The site on this WxL domain-containing protein from Enterococcus poses a problem of mixed chemistry. One stretch of the target alternates acidic and aliphatic side chains, another sets lysines among hydrophobic residues, and each has backbone groups available for hydrogen bonding. A binder must cover the greasy surfaces without leaving the polar groups between them unpartnered.

Target sequence: MKKALYKMGVLGLLPLTTLPGFAYASEEGGNIQEDPILEEIVISNSDSSSMTDGVSRSSIKCTTTATIHYTLAPISAASSATGEAAKMMDSIFVRSRLYNSNGVLKNDKSSTKTKTAYNSVKTNHAPVSVSKNYTYANSTFKKSGYSTVTHEVRANQ

The starting minibinder, 69 residues long: SERTYDVTIIISRGGREIEIRFYNMTFAESIEAIDEIKREFGIERSQIRRLRGVPESEDRLVVRIELRQ

All structures here are computed, and effects on binding are estimated from them rather than measured. Every swap is made in the binder, on the best design so far.

## Variant 1: Lys38Leu

Lys38, on the binder's helix, forms a salt bridge with target Glu39. There is reason to expect that Lys38Leu weakens binding. Leucine finds no lasting partner, and although binder Arg45 takes up Glu39, this apparently does not make up for the lost charge pair. The lysine stays.

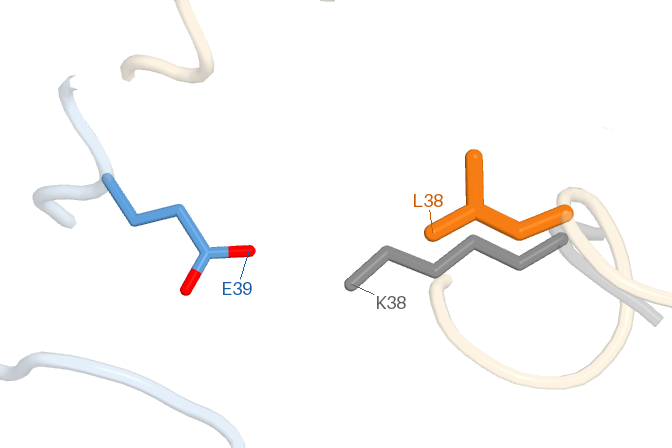
Lys38Leu beside target Glu39, with the old side chain in gray, the new one in orange and the target in blue. These views use one predicted model apiece and draw its polar contacts as dashes; only those that persist from model to model count as bonds in the text.

## Variant 2: Arg16Asn and Glu36Gln

Arg16, on the binder's second strand, grazes target Pro20 and Phe22, while helix residue Glu36 rests against target Leu5. In the model, this variant performs on par with the best design so far. Asn16 settles against target Phe22, but binder Leu67 leaves that ring and Gln36 releases Leu5. Gains and losses may cancel, and neither swap is kept.

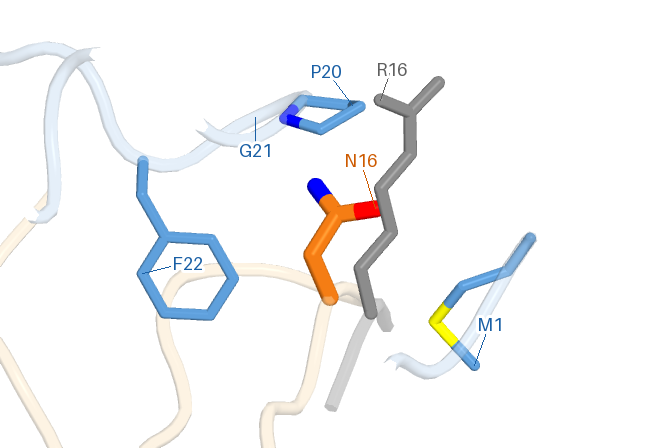
Arg16Asn with target Met1, Pro20, Gly21 and Phe22.

## Variant 3: Tyr5Trp

Tyr5, on the binder's first strand, only just reaches target Ile43, Asn156 and Gln157. If we introduce Tyr5Trp, we see tighter predicted binding. Tryptophan lies against Ile43, probably because its larger ring spans a gap that tyrosine leaves open. Binder Glu29 also gains a salt bridge with target Lys3. The swap is carried forward.

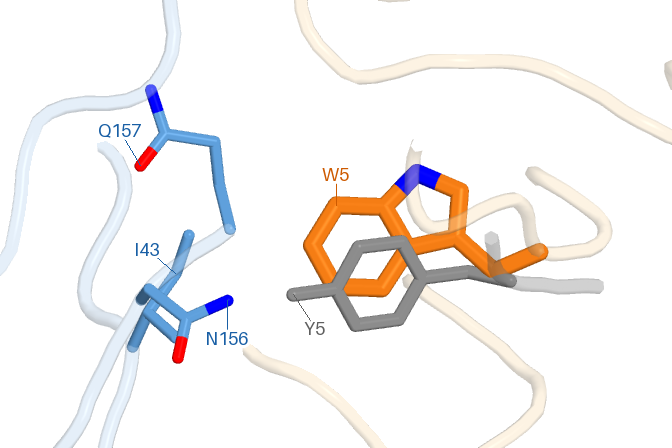
Tyr5Trp with target Ile43, Asn156 and Gln157.

## Variant 4: Pro55Gln

Pro55, on the binder's third strand, also sits against target Ile43. According to the prediction, Pro55Gln makes the binder worse at holding the target. Glutamine keeps that contact and adds a backbone hydrogen bond to target Val42, but the binder shifts and loses contacts elsewhere. Proline's rigid ring may help position the strand, and it is retained.

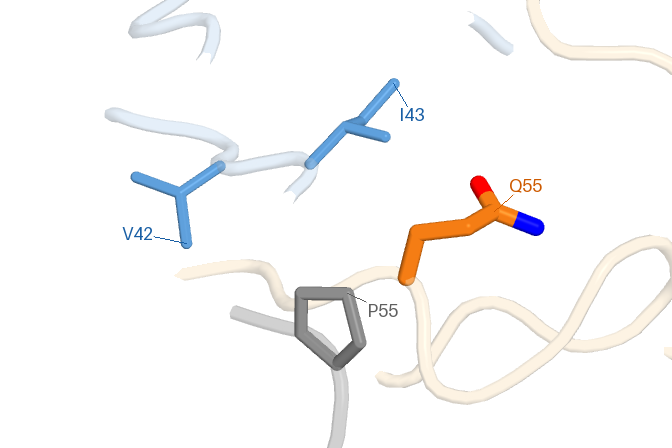
Pro55Gln with target Val42 and Ile43.

## Variant 5: Leu67Arg

Leu67, on the binder's fourth strand, leans on target Phe22. I'd call Leu67Arg a heavy loser for predicted binding. The binder can no longer be placed reliably, so new contacts cannot be read. A charge is plausibly unwelcome in this nonpolar spot, either at the interface or within the binder's fold. Leucine stays.

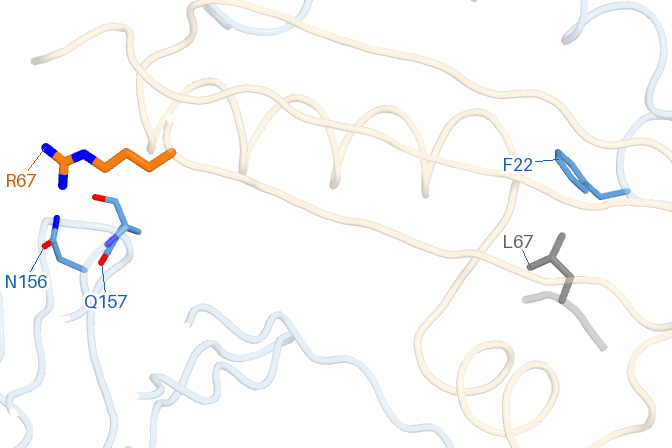
Leu67Arg laid onto the earlier design's pose, with target Phe22, Asn156 and Gln157.

## Variant 6: Ile18Val and Arg39Tyr

Ile18, on the binder's second strand, touches target Leu16 and Leu19, while Arg39 on its helix has no regular partner. These swaps are expected to make binding neither stronger nor weaker. Valine keeps Leu19 and trades Leu16 for target Phe22, seemingly an even hydrophobic exchange, and Tyr39 remains unengaged. Neither swap is adopted.

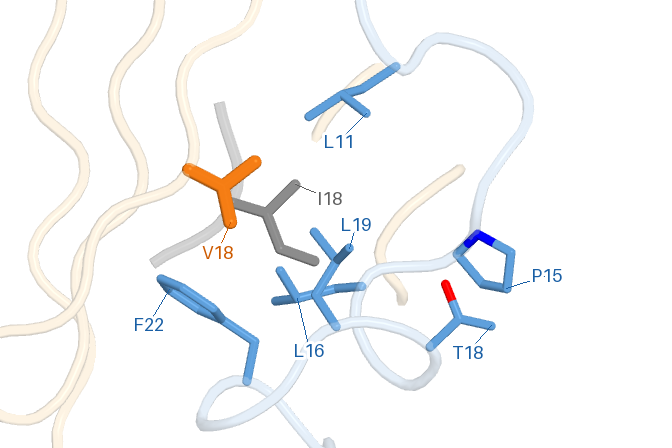
Ile18Val among target Leu11, Pro15, Leu16, Thr18, Leu19 and Phe22.

## Variant 7: Arg3Pro and Lys38Leu

Binder loop residue Arg3 hydrogen-bonds to the backbone of target Asn156 and lies along Gln157, while binder Lys38 pairs with target Glu39. The modelled variant performs far worse than the best design so far and is dropped. No trustworthy complex emerges. Neither new side chain can supply the old polar interaction, which may explain the result, but Lys38Leu is unfavorable alone and proline's share is uncertain.

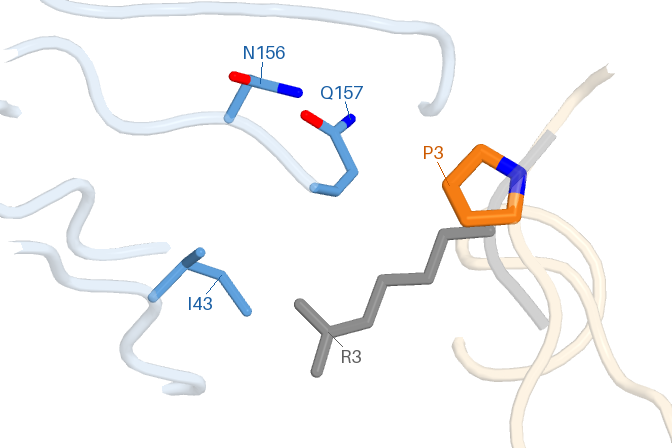
Arg3Pro with target Ile43, Asn156 and Gln157.

## Variant 8: Lys38Arg and Leu51Arg

Leu51, on the binder's third strand, makes backbone hydrogen bonds with target Leu38 and Glu40. It also rests on target Glu39, the partner of binder Lys38. If we introduce arginine at both binder positions, we see much looser computed binding. Arg51 keeps the backbone bonds but loses the packing, and Arg38 forms no salt bridge. The arginines may crowd or repel each other near Glu39. The variant is set aside.

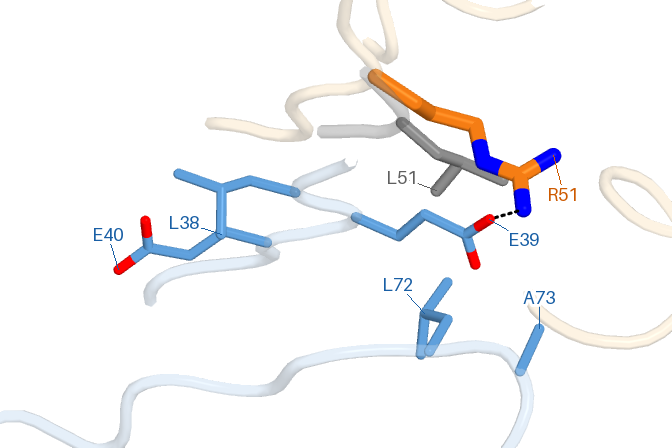
Leu51Arg with target Leu38, Glu39, Glu40, Leu72 and Ala73.

## Variant 9: Arg21Thr and Gln69Tyr

On the binder's second strand, Arg21 pairs backbone to backbone with target Gly9. The binder's terminal Gln69 skims target Ala25, Ser26 and Glu28. According to the prediction, these swaps leave the binder much worse at holding the target. It shifts position, Thr21 loses Gly9, and Tyr69 merely brushes target Phe22. Broken strand pairing is a likely cause, though neither swap is isolated. Both are discarded.

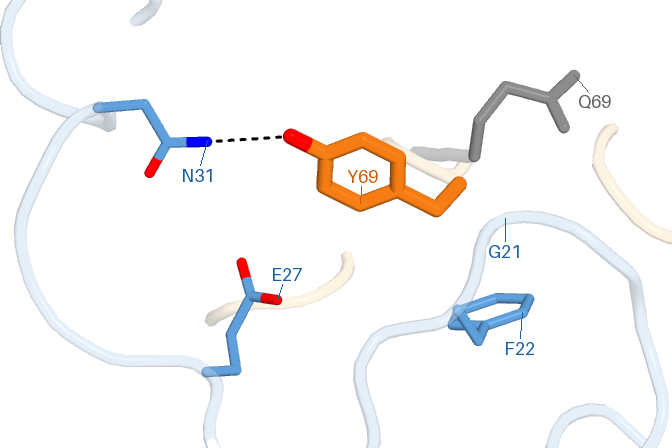
Gln69Tyr with target Gly21, Phe22, Glu27 and Asn31, the old binder laid onto the new pose.

## Variant 10: Glu2Asp and Leu51Tyr

Binder loop residue Glu2 lightly touches target Lys132, and binder Leu51 runs along target Leu38 to Glu40. I'd call this pair a major loss for predicted binding. The arrangement of the complex becomes uncertain. Tyrosine may be too bulky where the strands meet, but a cost from the shorter aspartate cannot be excluded. Neither is kept.

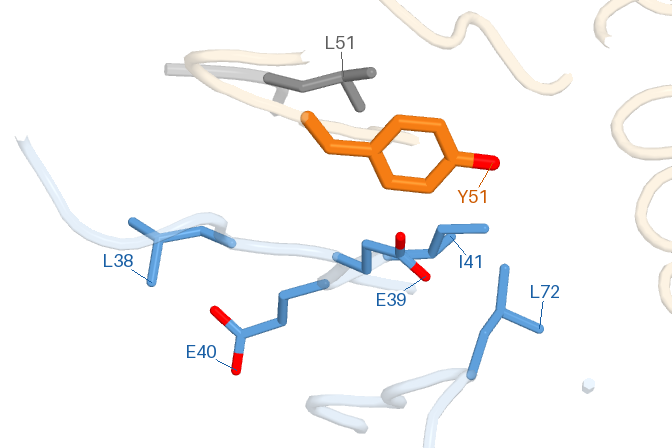
Leu51Tyr with target Leu38, Glu39, Glu40, Ile41 and Leu72.

## Variant 11: Arg3Thr and Ile18Val

Binder Arg3 engages target Asn156 and Gln157, and binder Ile18 meets target Leu16 and Leu19. There is reason to expect about the same binding after these swaps. Thr3 gives up the hydrogen bond and only grazes Gln157, while Val18 again finds target Leu19 and Phe22. The arginine's bond therefore seems dispensable, although a new contact between binder Glu32 and target Met1 may compensate. The design stays as it is.

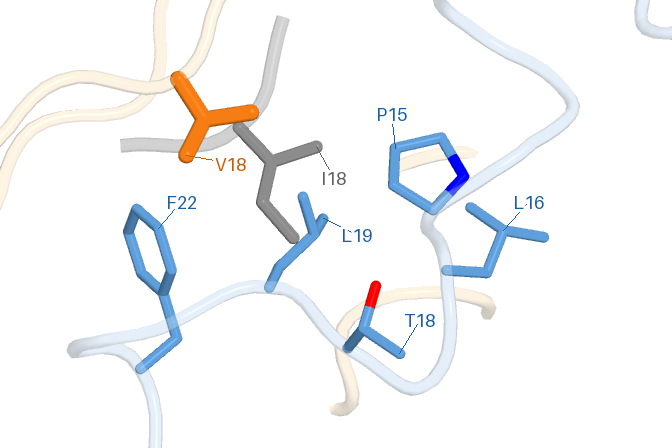
Ile18Val with target Pro15, Leu16, Thr18, Leu19 and Phe22.

## Variant 12: Glu29Lys

Glu29, on the binder's helix, forms salt bridges with target Lys3 and Lys7. In the model, the charge-reversed variant performs on par with the best design so far. Lys29 has no stable contact, and the binder repositions. Charge pairs can be worth little when water solvates the separated partners well, which may apply here. The swap is not retained.

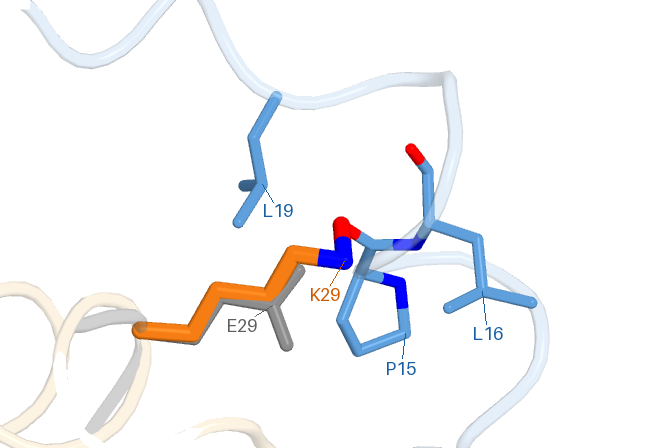
Glu29Lys with target Pro15, Leu16 and Leu19, the old binder laid onto the new pose.

## Variant 13: Trp5Leu

Binder Trp5 covers target Ile43. If we introduce Trp5Leu, the expected result is much looser binding. Leucine makes no lasting contact with the target. Taken with tyrosine's marginal reach, this suggests that the position needs a broad ring, and that hydrophobicity alone is insufficient. Tryptophan stays.

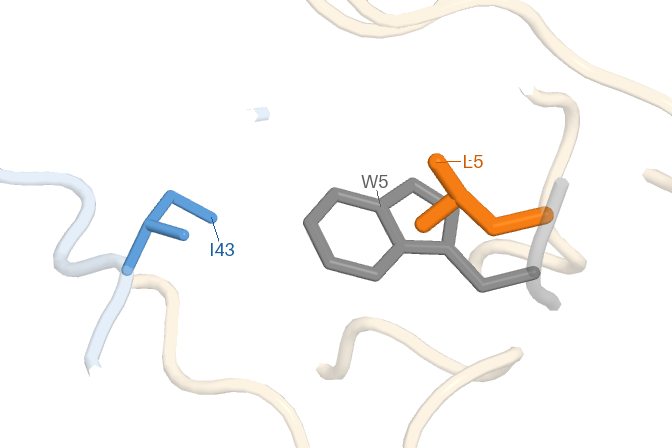
Trp5Leu beside target Ile43.

## Variant 14: Arg13Phe and Gly53Ile

Arg13, on the binder's first strand, lies against target Phe22. Gly53, on its third, hydrogen-bonds to the backbone of target Glu40 and Val42. According to the prediction, the swaps make the binder far worse at holding the target, and no dependable placement is found. A branched side chain at position 53 could obstruct strand pairing, though Phe13 may contribute too. Both are rejected.

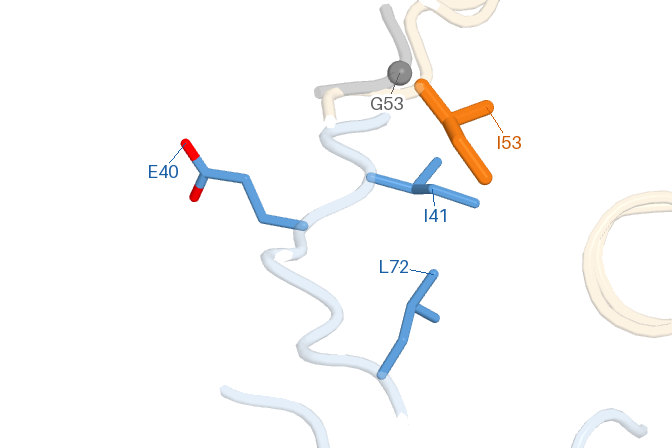
Gly53Ile laid onto the earlier design's pose, with target Glu40, Ile41 and Leu72.

## Variant 15: Leu51Asp

Binder Leu51 rests on target Glu39 and bonds to the backbone on either side of it. I'd call Leu51Asp a loser by a wide margin for modelled binding. Aspartate touches target Leu38, but its backbone pairing moves to Glu39, the binder shifts, and binder Lys38 loses its salt bridge. Repulsion from target Glu39 and Glu40 probably adds to the cost of removing leucine, which is retained.

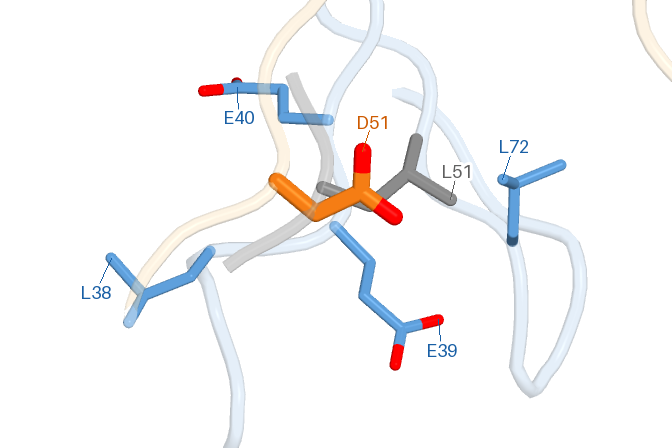
Leu51Asp with target Leu38, Glu39, Glu40 and Leu72.

## Variant 16: Tyr23Phe and Lys38Arg

Tyr23, on the binder's second strand, pairs with the backbone of target Lys7 and lies over Gly9. Binder Lys38 bridges to target Glu39. There is reason to expect that these swaps make binding much stronger. Both new residues preserve the old contacts. Elsewhere, binder Glu2 gains a salt bridge with target Lys132, Trp5 bonds to the backbone of target Gln157, and Phe27 moves from target Ile75 and Val130 to Ser131.

Removing a hydroxyl and lengthening a cation may let the binder seat better, but neither swap can be credited alone. Both are carried forward.

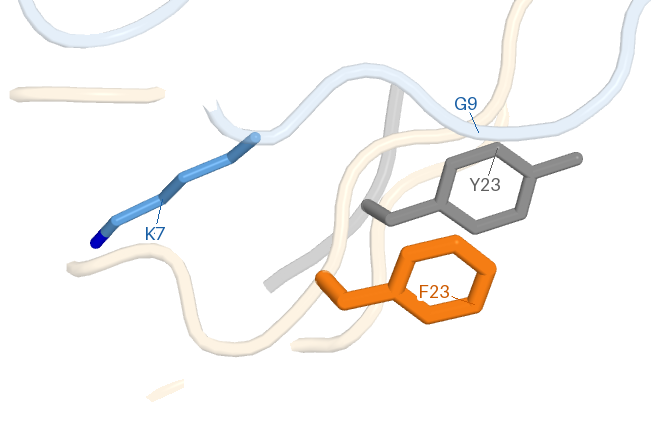
Tyr23Phe with target Lys7 and Gly9.

## Variant 17: Phe41Leu

In the best design so far, helix residue Phe41 has no persistent contact with the target. The Phe41Leu variant performs far worse in the prediction. Leucine reaches target Leu16, yet binder Glu2 loses its salt bridge and Phe27 leaves target Ile43 and Ser131. The local contacts do not explain the decline; perhaps the ring supports the binder's own fold. Phenylalanine stays.

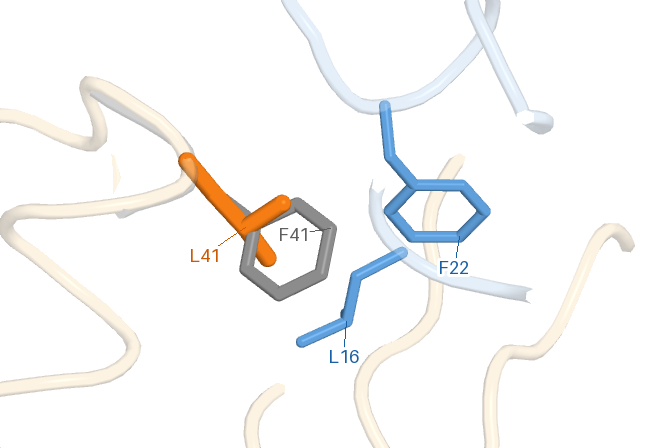
Phe41Leu with target Leu16 and Phe22, the old binder laid onto the new pose.

## Variant 18: Trp5Tyr and Glu36Gln

Binder Trp5 engages target Ile43 and Gln157, while binder Glu36 touches target Leu5 and now pairs with Lys2. If we introduce both swaps, we see much looser predicted binding. Tyr5 scarcely reaches its neighbors, and Gln36 contacts target Met1 and Leu5 without a salt bridge. Earlier variants point to the smaller ring as a cause, although the lost charge may also matter. Neither swap is kept.

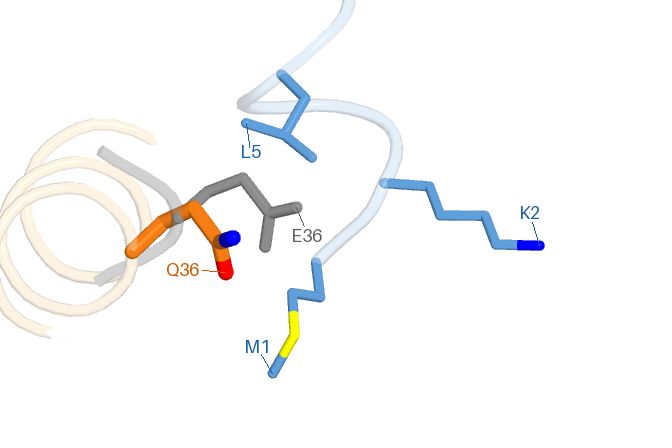
Glu36Gln with target Met1, Lys2 and Leu5.

## Variant 19: Phe22Leu

The binder's own Phe22, on its second strand, nestles among target Ala4, Leu5 and Met8. According to the prediction, Phe22Leu makes the binder much worse at holding the target. Leucine only skims target Lys7 and Met8, and binder Met25 loses target Ala4. The smaller side chain apparently cannot fill this hydrophobic patch, and the swap is dropped.

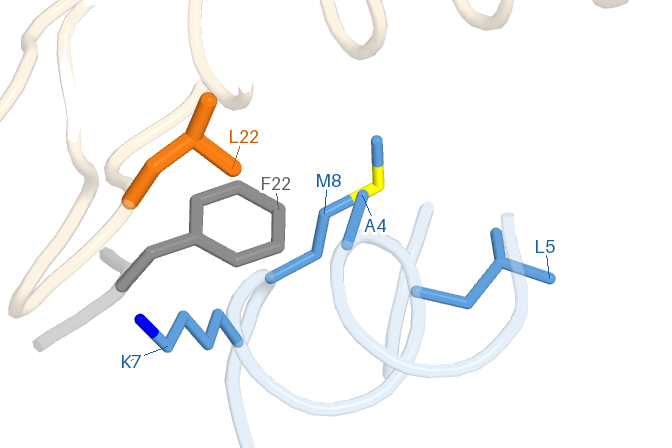
Binder swap Phe22Leu with target Ala4, Leu5, Lys7 and Met8.

## What the target asks of a binder

The best design overall is variant 16, which carries Tyr5Trp, Tyr23Phe and Lys38Arg. Its interface is modelled with confidence, and its predicted binding is far better than that of the starting design.

Final sequence: SERTWDVTIIISRGGREIEIRFFNMTFAESIEAIDEIRREFGIERSQIRRLRGVPESEDRLVVRIELRQ

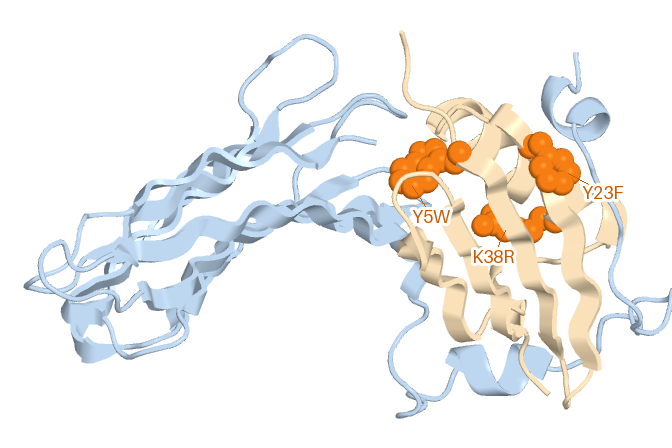
The whole final complex, with the target in pale blue, the binder in pale orange and side chains that differ from the start as orange spheres.

The predictions favor a binder that pairs with the target's backbone. Binder positions 21 and 23 meet target Gly9 and Lys7, while positions 51 and 53 follow target Leu38, Glu40 and Val42. Along this acidic strand, the preferred binder residues are Leu51, Gly53 and Pro55, with a cation at position 38 facing target Glu39. Arg38 together with Phe23 is the best combination tried.

Large aromatic side chains are favored beside these pairings: binder Trp5 over target Ile43, and binder Phe22 against target Ala4, Leu5 and Met8. Binder Phe41 is worth preserving even without a steady contact. There appears to be more freedom at binder positions 16, 18, 29 and 39.

The predictions argue against shrinking the binder's rings at 5, 22 or 41, removing the charge at 38, or placing an acid at 51 or an arginine at 67. On the less certain evidence of paired swaps, they also discourage bulkier side chains at 51 and 53, proline at 3 and threonine at 21.